# Minibinder substitutions against an Fe-S oxidoreductase

The target is an Fe-S oxidoreductase from Microbacteriaceae.

Target sequence: MSLGLSIGRAARDAVRVQAGAGFAVATAGAKLWGRMLGGSFRKHGELTVVSDLPKWAFGRGGTCVGGVVLSNRELNDTVLEHEDVHRKQWRRYGLLFIPMYFAAGIDPLQNRFEIEADLVKGGYVKAR

Starting binder sequence: EEEEEEEDEEEMEKMLEFYLEQVKNTSPEEQEEQNKQFFEFMMNIAKAYEEASEDEDDYEEFMGEIGEIFFLYFLFKGGLNLLLLLLEN

Modelled complex:
Amino acid sequence: MSLGLSIGRAARDAVRVQAGAGFAVATAGAKLWGRMLGGSFRKHGELTVVSDLPKWAFGRGGTCVGGVVLSNRELNDTVLEHEDVHRKQWRRYGLLFIPMYFAAGIDPLQNRFEIEADLVKGGYVKAR
Amino acid sequence: EEEEEEEDEEEMEKMLEFYLEQVKNTSPEEQEEQNKQFFEFMMNIAKAYEEASEDEDDYEEFMGEIGEIFFLYFLFKGGLNLLLLLLEN
């Protein structure tokens, strides 16, 4: 097997492992942090929603980390529909979602991951 | 859509190689120094924002955003170290 093919296969295998393991790590880490900070836990579909977190730790909008949405307040179903797209993005990209998200830009109107989440929220495109 | 998925996979392969190589080449002492520098950088940003802000609600929201970034930073660093252990076995 040529060097190029061997490198390509190893990278694909690592990405597959990273996506699954990364999602699990992100979900577990977010749940642990939410529990340590005294958050209020509930389920919403496939999301674990952790609300009432300290304002110094999380803002008023939801922050999706793995399969967990974290916020300093209770979130409505429309917001959670948006966050569920981010859950699917976390599932697809794993830990690499973190650098990919910031590399896509600080302006949410130009960030491709936010645009995807808004389109699915509006019902124009099915989530992936 | 298939084109976008292939581009994302190529991006992920390049990113993963980059970050795992950095973890391999960074001693525990160097990682601790990186964490210290990150902490100081974020605290300097928070200090500058506090000096510019006169709205307590705006400052509180910004501090929440700082908190999210700290959490994501350490989640990423810890996760990469765990991933490297998995892949080297």
């Amino acid at each position: 097997m040529s060097l190029g093919l061997s490198i390509g296969r190893a990278a694909r295998d690592a990405v597959r492992v990273q996506a699954g393991a990364g999602f699990a790590v992100a979900t577990a880490g977010a749940k642990l942090w939410g529990r340590m900070l005294g958050g209020s836990f509930r389920k919403h579909g496939e999301l674990t929603v952790v609300s009432d977190l300290p304002k110094w730790a999380f803002g008023r909008g939801g922050t999706c980390v793995g399969g967990v949405v974290l916020s300093n307040r209770e979130l409505n179903d429309t917001v959670l529909e948006h966050e569920d797209v981010h859950r699917k993005q976390w599932r697809r990209y794993g830990l690499l979602f973190i650098p990919m998200y910031f590399a896509a830009g600080i302006d949410p109107l130009q960030n491709r991951f936010e645009i995807e989440a808004d389109l699915v929220k509006g019902g124009y495109v099915k989530a992936r | 859509e298939e084109e976008e998925e292939e581009e994302d996979e190529e991006e992920m392969e390049k990113m993963l190689e980059f970050y795992l190589e950095q973890v391999k080449n960074t001693s525990p002492e160097e990682q601790e120094e990186q964490n210290k520098q990150f902490f100081e950088f974020m605290m300097n940003i928070a200090k500058a924002y506090e000096e510019a802000s006169e709205d307590e609600d705006d400052y509180e929201e910004f501090m929440g955003e700082i908190g999210e970034i700290f959490f994501l930073y350490f989640l990423f660093k810890g996760g990469l170290n765990l991933l490297l252990l998995l892949l080297e076995n």

All structures and effects on binding here are computed predictions, not measurements.

## The helix 1 and helix 3 faces

The first variant changes the binder's E to Q at position 4 and F to W at position 71. E4, in the N-terminal loop, grazes target R112, while F71 in helix 3 lies against target G29, A30, W33 and V65. The modelled interface is plausibly less stable, so the starting design remains the baseline. Both new residues keep the same partners, but salt bridges to target K55 and R112 disappear elsewhere. The larger indole may fit less comfortably.

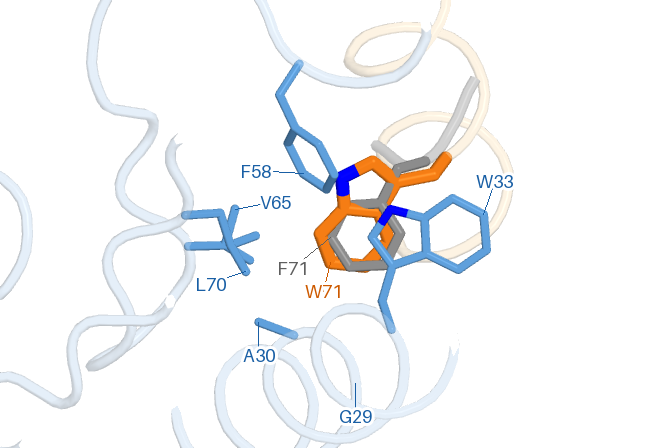
F to W at position 71 near target G29, A30, W33 and V65, with the old side chain gray, the new one orange and target residues blue. These views use one predicted model apiece and draw its polar contacts as dashes; the discussion ignores those that don't recur across predictions.

Next come L to F at position 16 and L to N at position 80. L16 in helix 1 rests on target A14, V15 and Q18, and L80 in helix 3 brushes target L95. This binder is predicted to bind far more weakly than the baseline. F16 trades target A14 for L96, and N80 stays marginal. Either a poorly fitting ring or asparagine's low helix propensity could contribute.

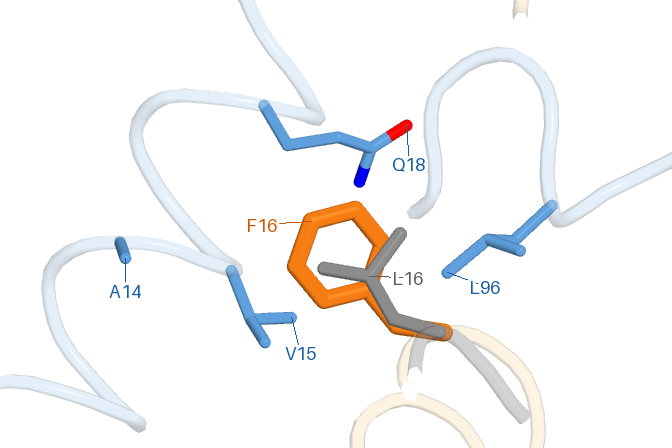
L to F at position 16, with target A14, V15, Q18 and L96.

D to I at position 8 is paired with L to V at position 82. D8 in helix 1 hydrogen-bonds to target Y93 and forms a salt bridge with R112; L82 in helix 3 hardly reaches target V25. The variant's predicted affinity decreases. I8 still leans on target Y93 but can make neither polar interaction, a likely cost, while V82 remains peripheral.

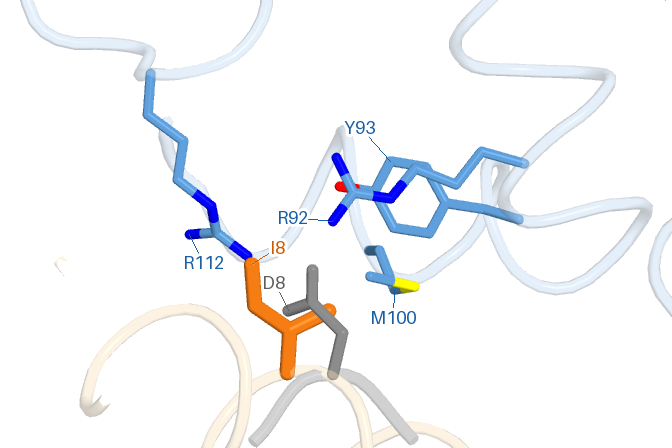
D to I at position 8, with target Y93 and R112.

Another variant takes D to E at position 8 and M to L at position 63, replacing the same aspartate and a helix 3 methionine that skims target K55 and W56. The computed interface is plausibly as stable as before, and the baseline stays. E8 keeps the hydrogen bond to target Y93 and pairs with R92 instead of R112, suggesting that either carboxylate can serve here.

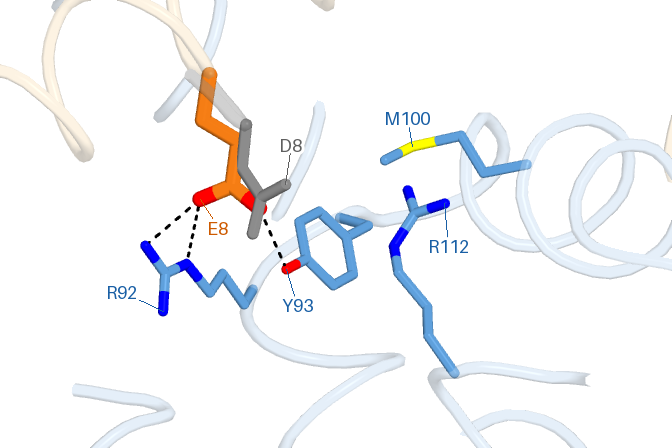
D to E at position 8, with target R92, Y93 and R112.

In helix 3, L to F at position 72 accompanies L to D at position 87. L72 sits among target W90, I98 and F102, and L87 touches target A14. This binder is expected to bind more weakly than the baseline. F72 adds target T63 and V65 to its neighbors, but binder E68 loses its packing against T63, and D87 makes no lasting contact. Crowding by the ring or the loss of a nonpolar contact may be responsible.

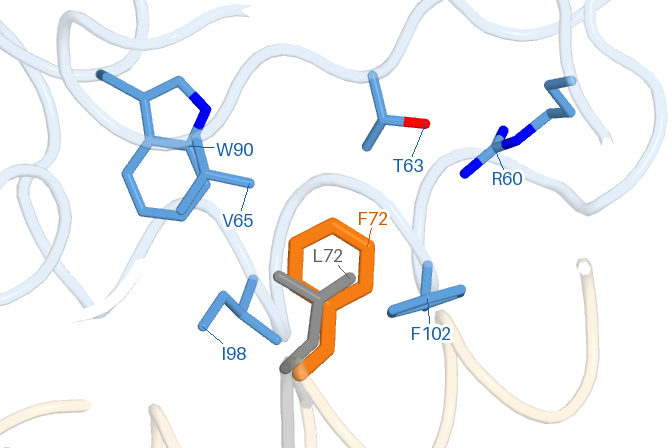
L to F at position 72, with target T63, V65, W90, I98 and F102.

## The binder's loops

S to N at position 53 and E to G at position 54 alter loop residues that have no regular partner on the target. Predicted affinity is maintained, and neither substitution is kept. The new residues also stay clear of the target, which probably explains the tolerance.

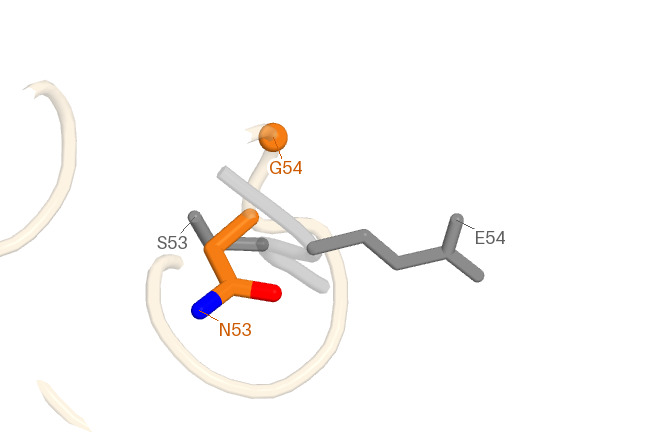
S to N at position 53 and E to G at position 54, with no target residue close enough to draw.

At the N-terminus, E to D at position 1 and E to P at position 2 also replace residues without lasting target contacts. The modelled interface is plausibly more stable, and this variant becomes the baseline. Neither D1 nor P2 engages the target, and binder E61 loses its salt bridge to target R60, so the contacts do not explain the gain.

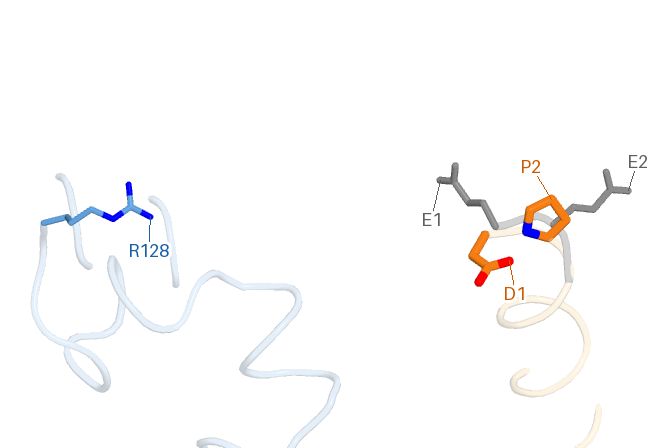
E to D at position 1 and E to P at position 2, with target R128.

## The target's K55 to R60 loop and the helical faces

Helix 3 receives E to W at position 61 and G to W at position 64. E61 lies against target G59 and R60 and hydrogen-bonds to the R60 backbone, while G64 shares a backbone hydrogen bond with target K55. This binder is predicted to bind far more weakly than the baseline. It adopts a different pose, with W61 on target G29 and W64 disengaged. Such a close approach to the loop probably leaves no room for two indoles.

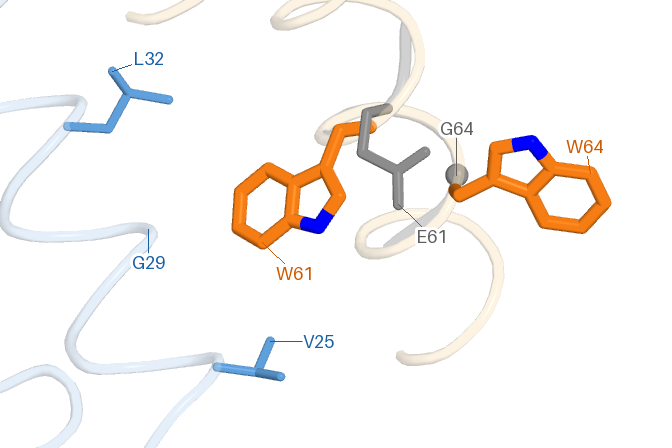
E to W at position 61 and G to W at position 64, with the old binder laid onto the new pose near target V25, G29 and L32.

M to F at position 63 and G to M at position 79 enlarge two helix 3 residues. M63 has only glancing contact with target K55 and W56, as does G79 with target V25 and L95. Predicted affinity decreases sharply. F63 now presses on target W56 and M79 on L95, while binder L75 loses target V25. The added bulk may prop the helix away from its seat.

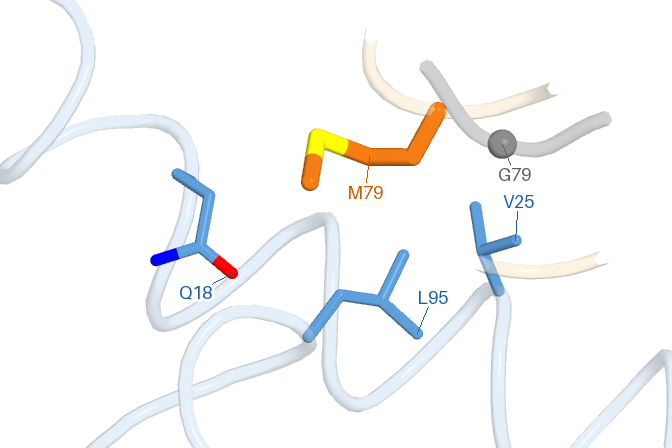
G to M at position 79, with target Q18, V25 and L95.

The next substitutions are E to W at position 5 and M to V at position 12. Loop residue E5 forms a salt bridge with target R92, and M12 in helix 1 nestles among target V15, Y93, L96 and M100. The computed interface is plausibly less stable. W5 touches target R92 without the charge pairing, and V12 keeps the same neighbors. The lost charge may matter, or a short, branched valine may fill the site less well.

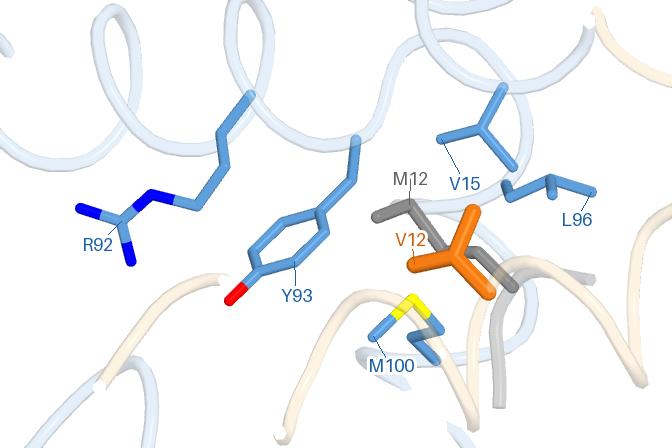
M to V at position 12, with target V15, Y93, L96 and M100.

E to R at position 61 comes with G to K at position 67. E61 hydrogen-bonds to the backbone of target R60, and G67, further along helix 3, just reaches target W56 and A57. This binder is expected to bind much more weakly than the baseline. R61 retains only target G59. K67 hydrogen-bonds to the backbone of target W56, but the pose shifts and binder G64 loses its bond to target K55. Long, positive side chains probably suit this already basic loop poorly.

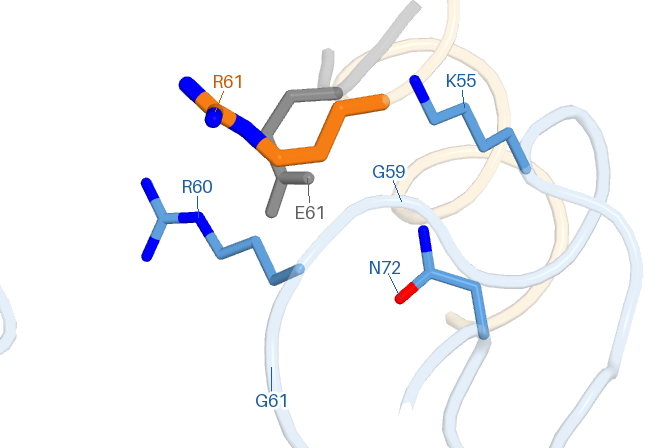
E to R at position 61, with target K55, G59 and R60.

L to W at position 16 is combined with E to A at position 68. L16 contacts target A14, V15 and Q18. E68 in helix 3 lies against target F58 and T63, hydrogen-bonding to T63 and to the backbones of A57 and G59. Predicted affinity decreases greatly. The binder cannot be placed reliably, so its new contacts are unknown. Alanine cannot make side-chain hydrogen bonds and tryptophan may be too large, but their effects cannot be separated.

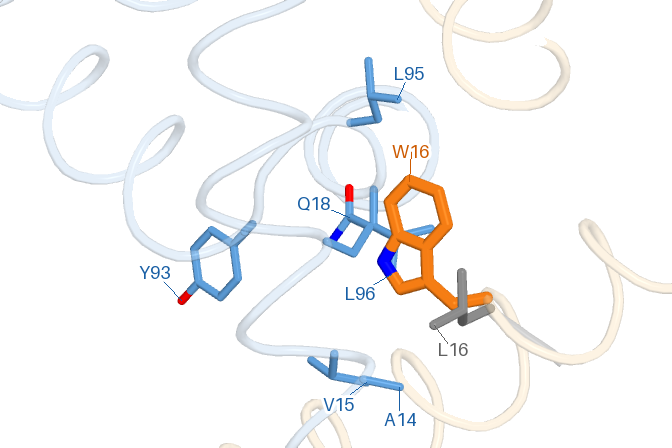
L to W at position 16, with the variant laid onto the earlier design's pose near target A14, V15, Q18 and L96.

## The N-terminal segment and its arginine neighbors

E to Y at position 4 and E to L at position 9 remove two negative charges. E4 forms a salt bridge with target R112 in this baseline, while E9 in helix 1 only brushes target R12 and R16. The modelled interface is plausibly more stable, and both substitutions join the baseline. Y4 lies against target R16 and R92 and hydrogen-bonds to the R92 backbone, and L9 rests on target R12. Binder D1 now pairs with target R91, and P2 touches R91 and R92. Arginine offers an aliphatic stalk and a flat head as well as a charge, so the new side chains may help settle the terminus onto these surfaces.

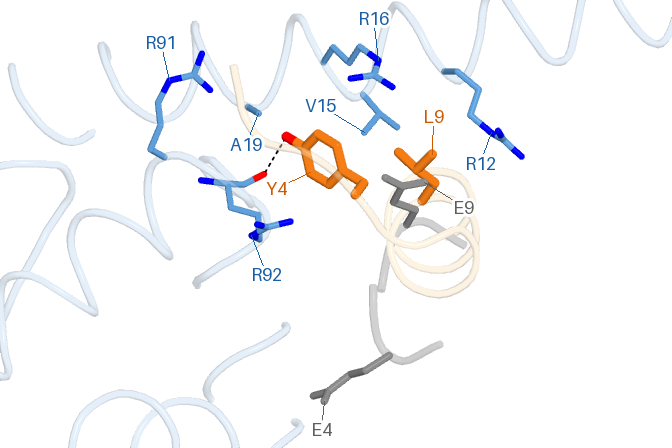
E to Y at position 4 and E to L at position 9, with the old binder laid onto the new pose near target R12, R16, R91 and R92.

Next are E to D at position 3 and E to A at position 13. The backbone of E3 hydrogen-bonds to target R92; E13 in helix 1 touches target A11 and V15 and pairs with R12. This binder is predicted to bind about as strongly as the baseline, which is retained. D3 preserves the backbone bond, while A13 makes only faint contacts, suggesting that the salt bridge at position 13 is dispensable.

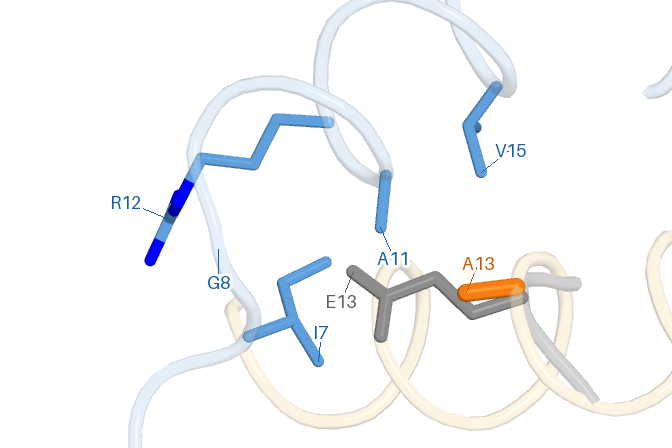
E to A at position 13, with target I7, A11, R12 and V15.

## Along helices 1 and 3

D to G at position 8 is tested with G to P at position 67. D8 hydrogen-bonds to target Y93, and G67 skims target W56 and A57. Predicted affinity decreases steeply. Binder G8 loses touch with the target, P67 presses against target W56 and A57, and binder D1 and P2 release their arginines. Glycine and proline both tend to destabilize helices, which may compound the loss of the hydrogen bond.

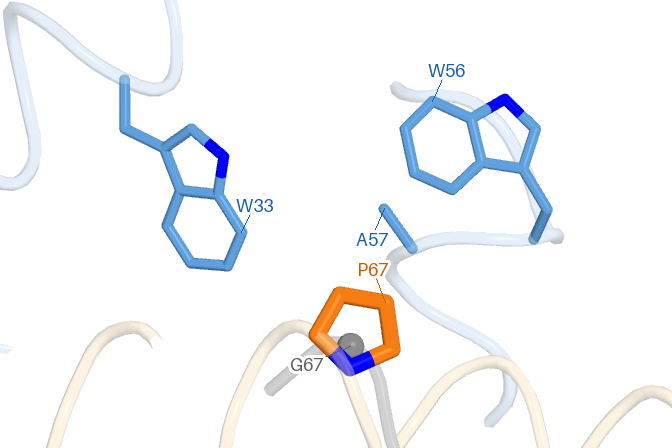
G to P at position 67, with target W33, W56 and A57.

L to Y at position 16 and L to S at position 75 replace a leucine on each contacting helix. L16 meets target A14, V15 and Q18, and L75 covers target V25 and A26. The computed interface is plausibly far less stable. Y16 loses target Q18, and S75 leaves both former partners, merely grazing target L95. Serine is probably too small and polar for that patch, and a ring at position 16 may again fit poorly.

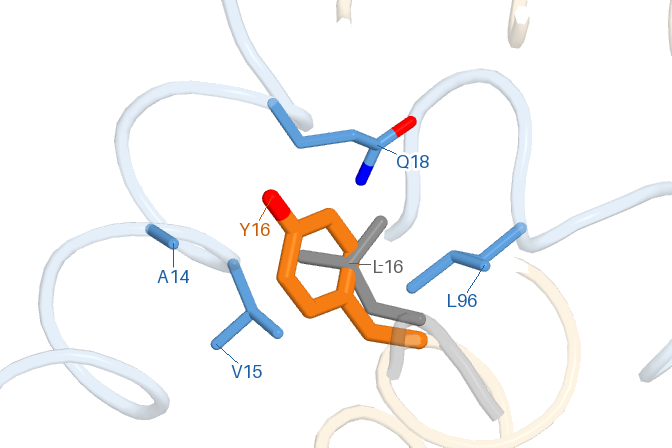
L to Y at position 16, with target A14, V15 and Q18.

M to F at position 15 accompanies D to W at position 57. M15 in helix 1 lies across target L96, P99 and M100, while D57 in helix 3 scarcely reaches target R60. This binder is expected to bind more weakly than the baseline. F15 exchanges target L96 for A103, and W57 finds no partner. Binder L16 loses target V15 and Q18, and Y19 loses target P99, so the rigid ring may displace its neighbors.

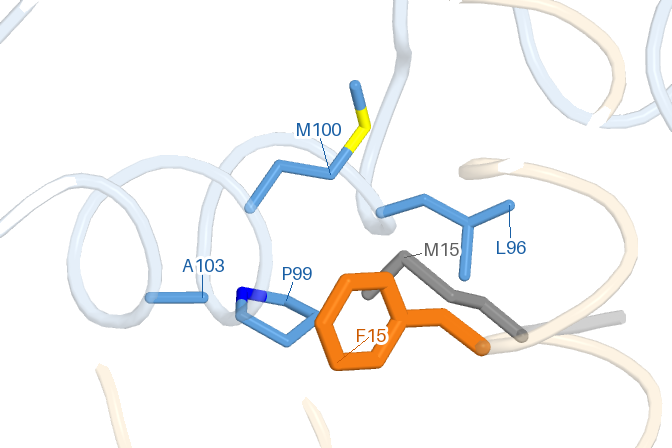
M to F at position 15, with target L96, P99, M100 and A103.

E to Y at position 13 is paired with L to I at position 72. E13 contacts target A11, R12 and V15, and L72 contacts target W90, I98 and F102. Predicted affinity is maintained, leaving the baseline unchanged. Y13 keeps target A11 and V15 without the salt bridge, and I72 keeps only I98. Both sites appear to tolerate these changes, though new contacts from binder E6 and L9 around target I7 may compensate.

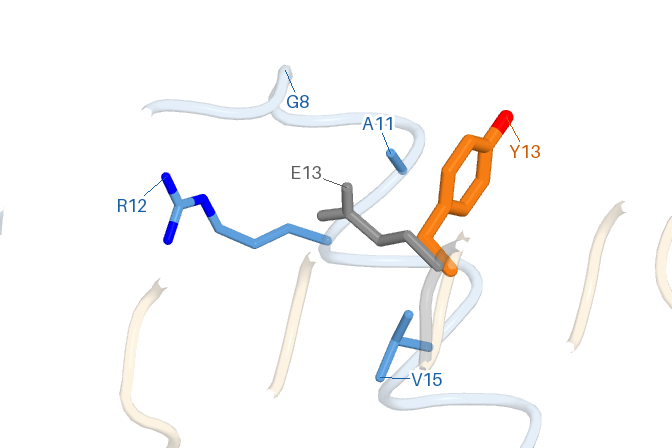
E to Y at position 13, with target A11, R12 and V15.

E to L at position 13 replaces the same glutamate, alongside E to D at position 61. E61 touches target G59 and holds R60 through a salt bridge and a hydrogen bond to its backbone. The modelled interface is plausibly as stable as before, and the baseline stays. L13 keeps target A11 and V15, and D61 reproduces the glutamate's contacts, so the shorter acid seems sufficient.

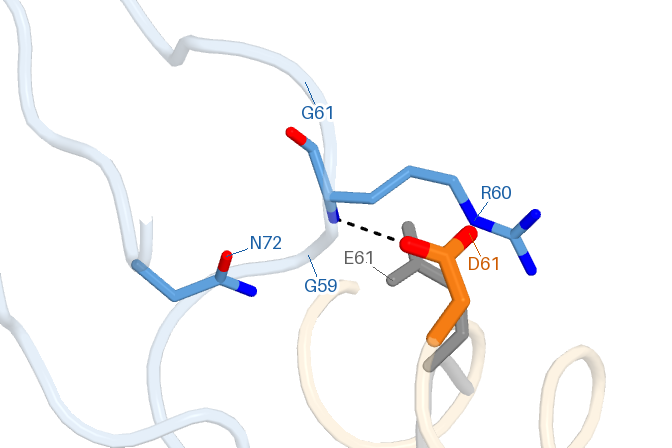
E to D at position 61, with target G59, R60 and G61.

## The whole interface

The best design overall carries E to D at position 1, E to P at position 2, E to Y at position 4 and E to L at position 9. It is predicted to bind far more strongly than the starting design, and its interface is modelled with confidence.

Final binder sequence: DPEYEEEDLEEMEKMLEFYLEQVKNTSPEEQEEQNKQFFEFMMNIAKAYEEASEDEDDYEEFMGEIGEIFFLYFLFKGGLNLLLLLLEN

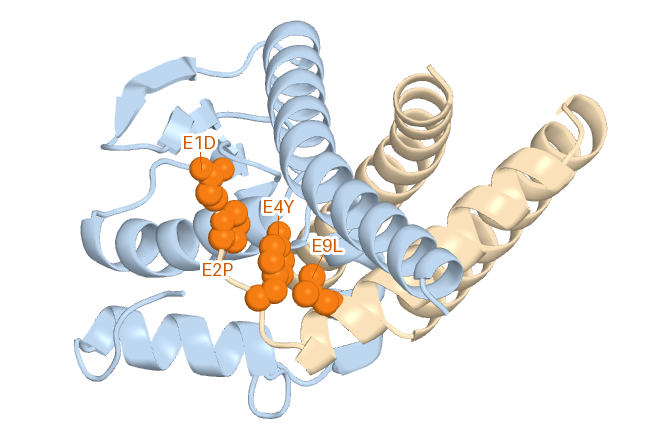
The final complex, with the target pale blue, the binder pale orange and the side chains that differ from the start as orange spheres.

Because the substitutions come in pairs, preferences at single positions are inferences. Near target R12, R16, R91 and R92, the predictions favor a mixture of acidic and packing residues, as in binder D1, P2, Y4 and L9, over glutamate at all of those positions. Position 8 appears to want an acid that can hydrogen-bond to target Y93.

The binder's nonpolar core contacts come from M12, M15, L16 and Y19 on helix 1 and F71, L72, L75 and F76 on helix 3. The predictions favor flexible methionine at 12 and 15, leucine at 16 and 75, phenylalanine at 71, and leucine or isoleucine at 72. Along the target's K55 to R60 loop, they favor an acid at binder position 61, glutamate at 68 and glycine at 64 and 67. Positions 13, 53 and 54 are tolerant.

The predictions disfavor enlarging core residues with aromatic rings, adding bulk at the binder glycines at 64, 67 and 79, bringing positive charge to the target's basic loop, and introducing helix-breaking residues into the contacting helices.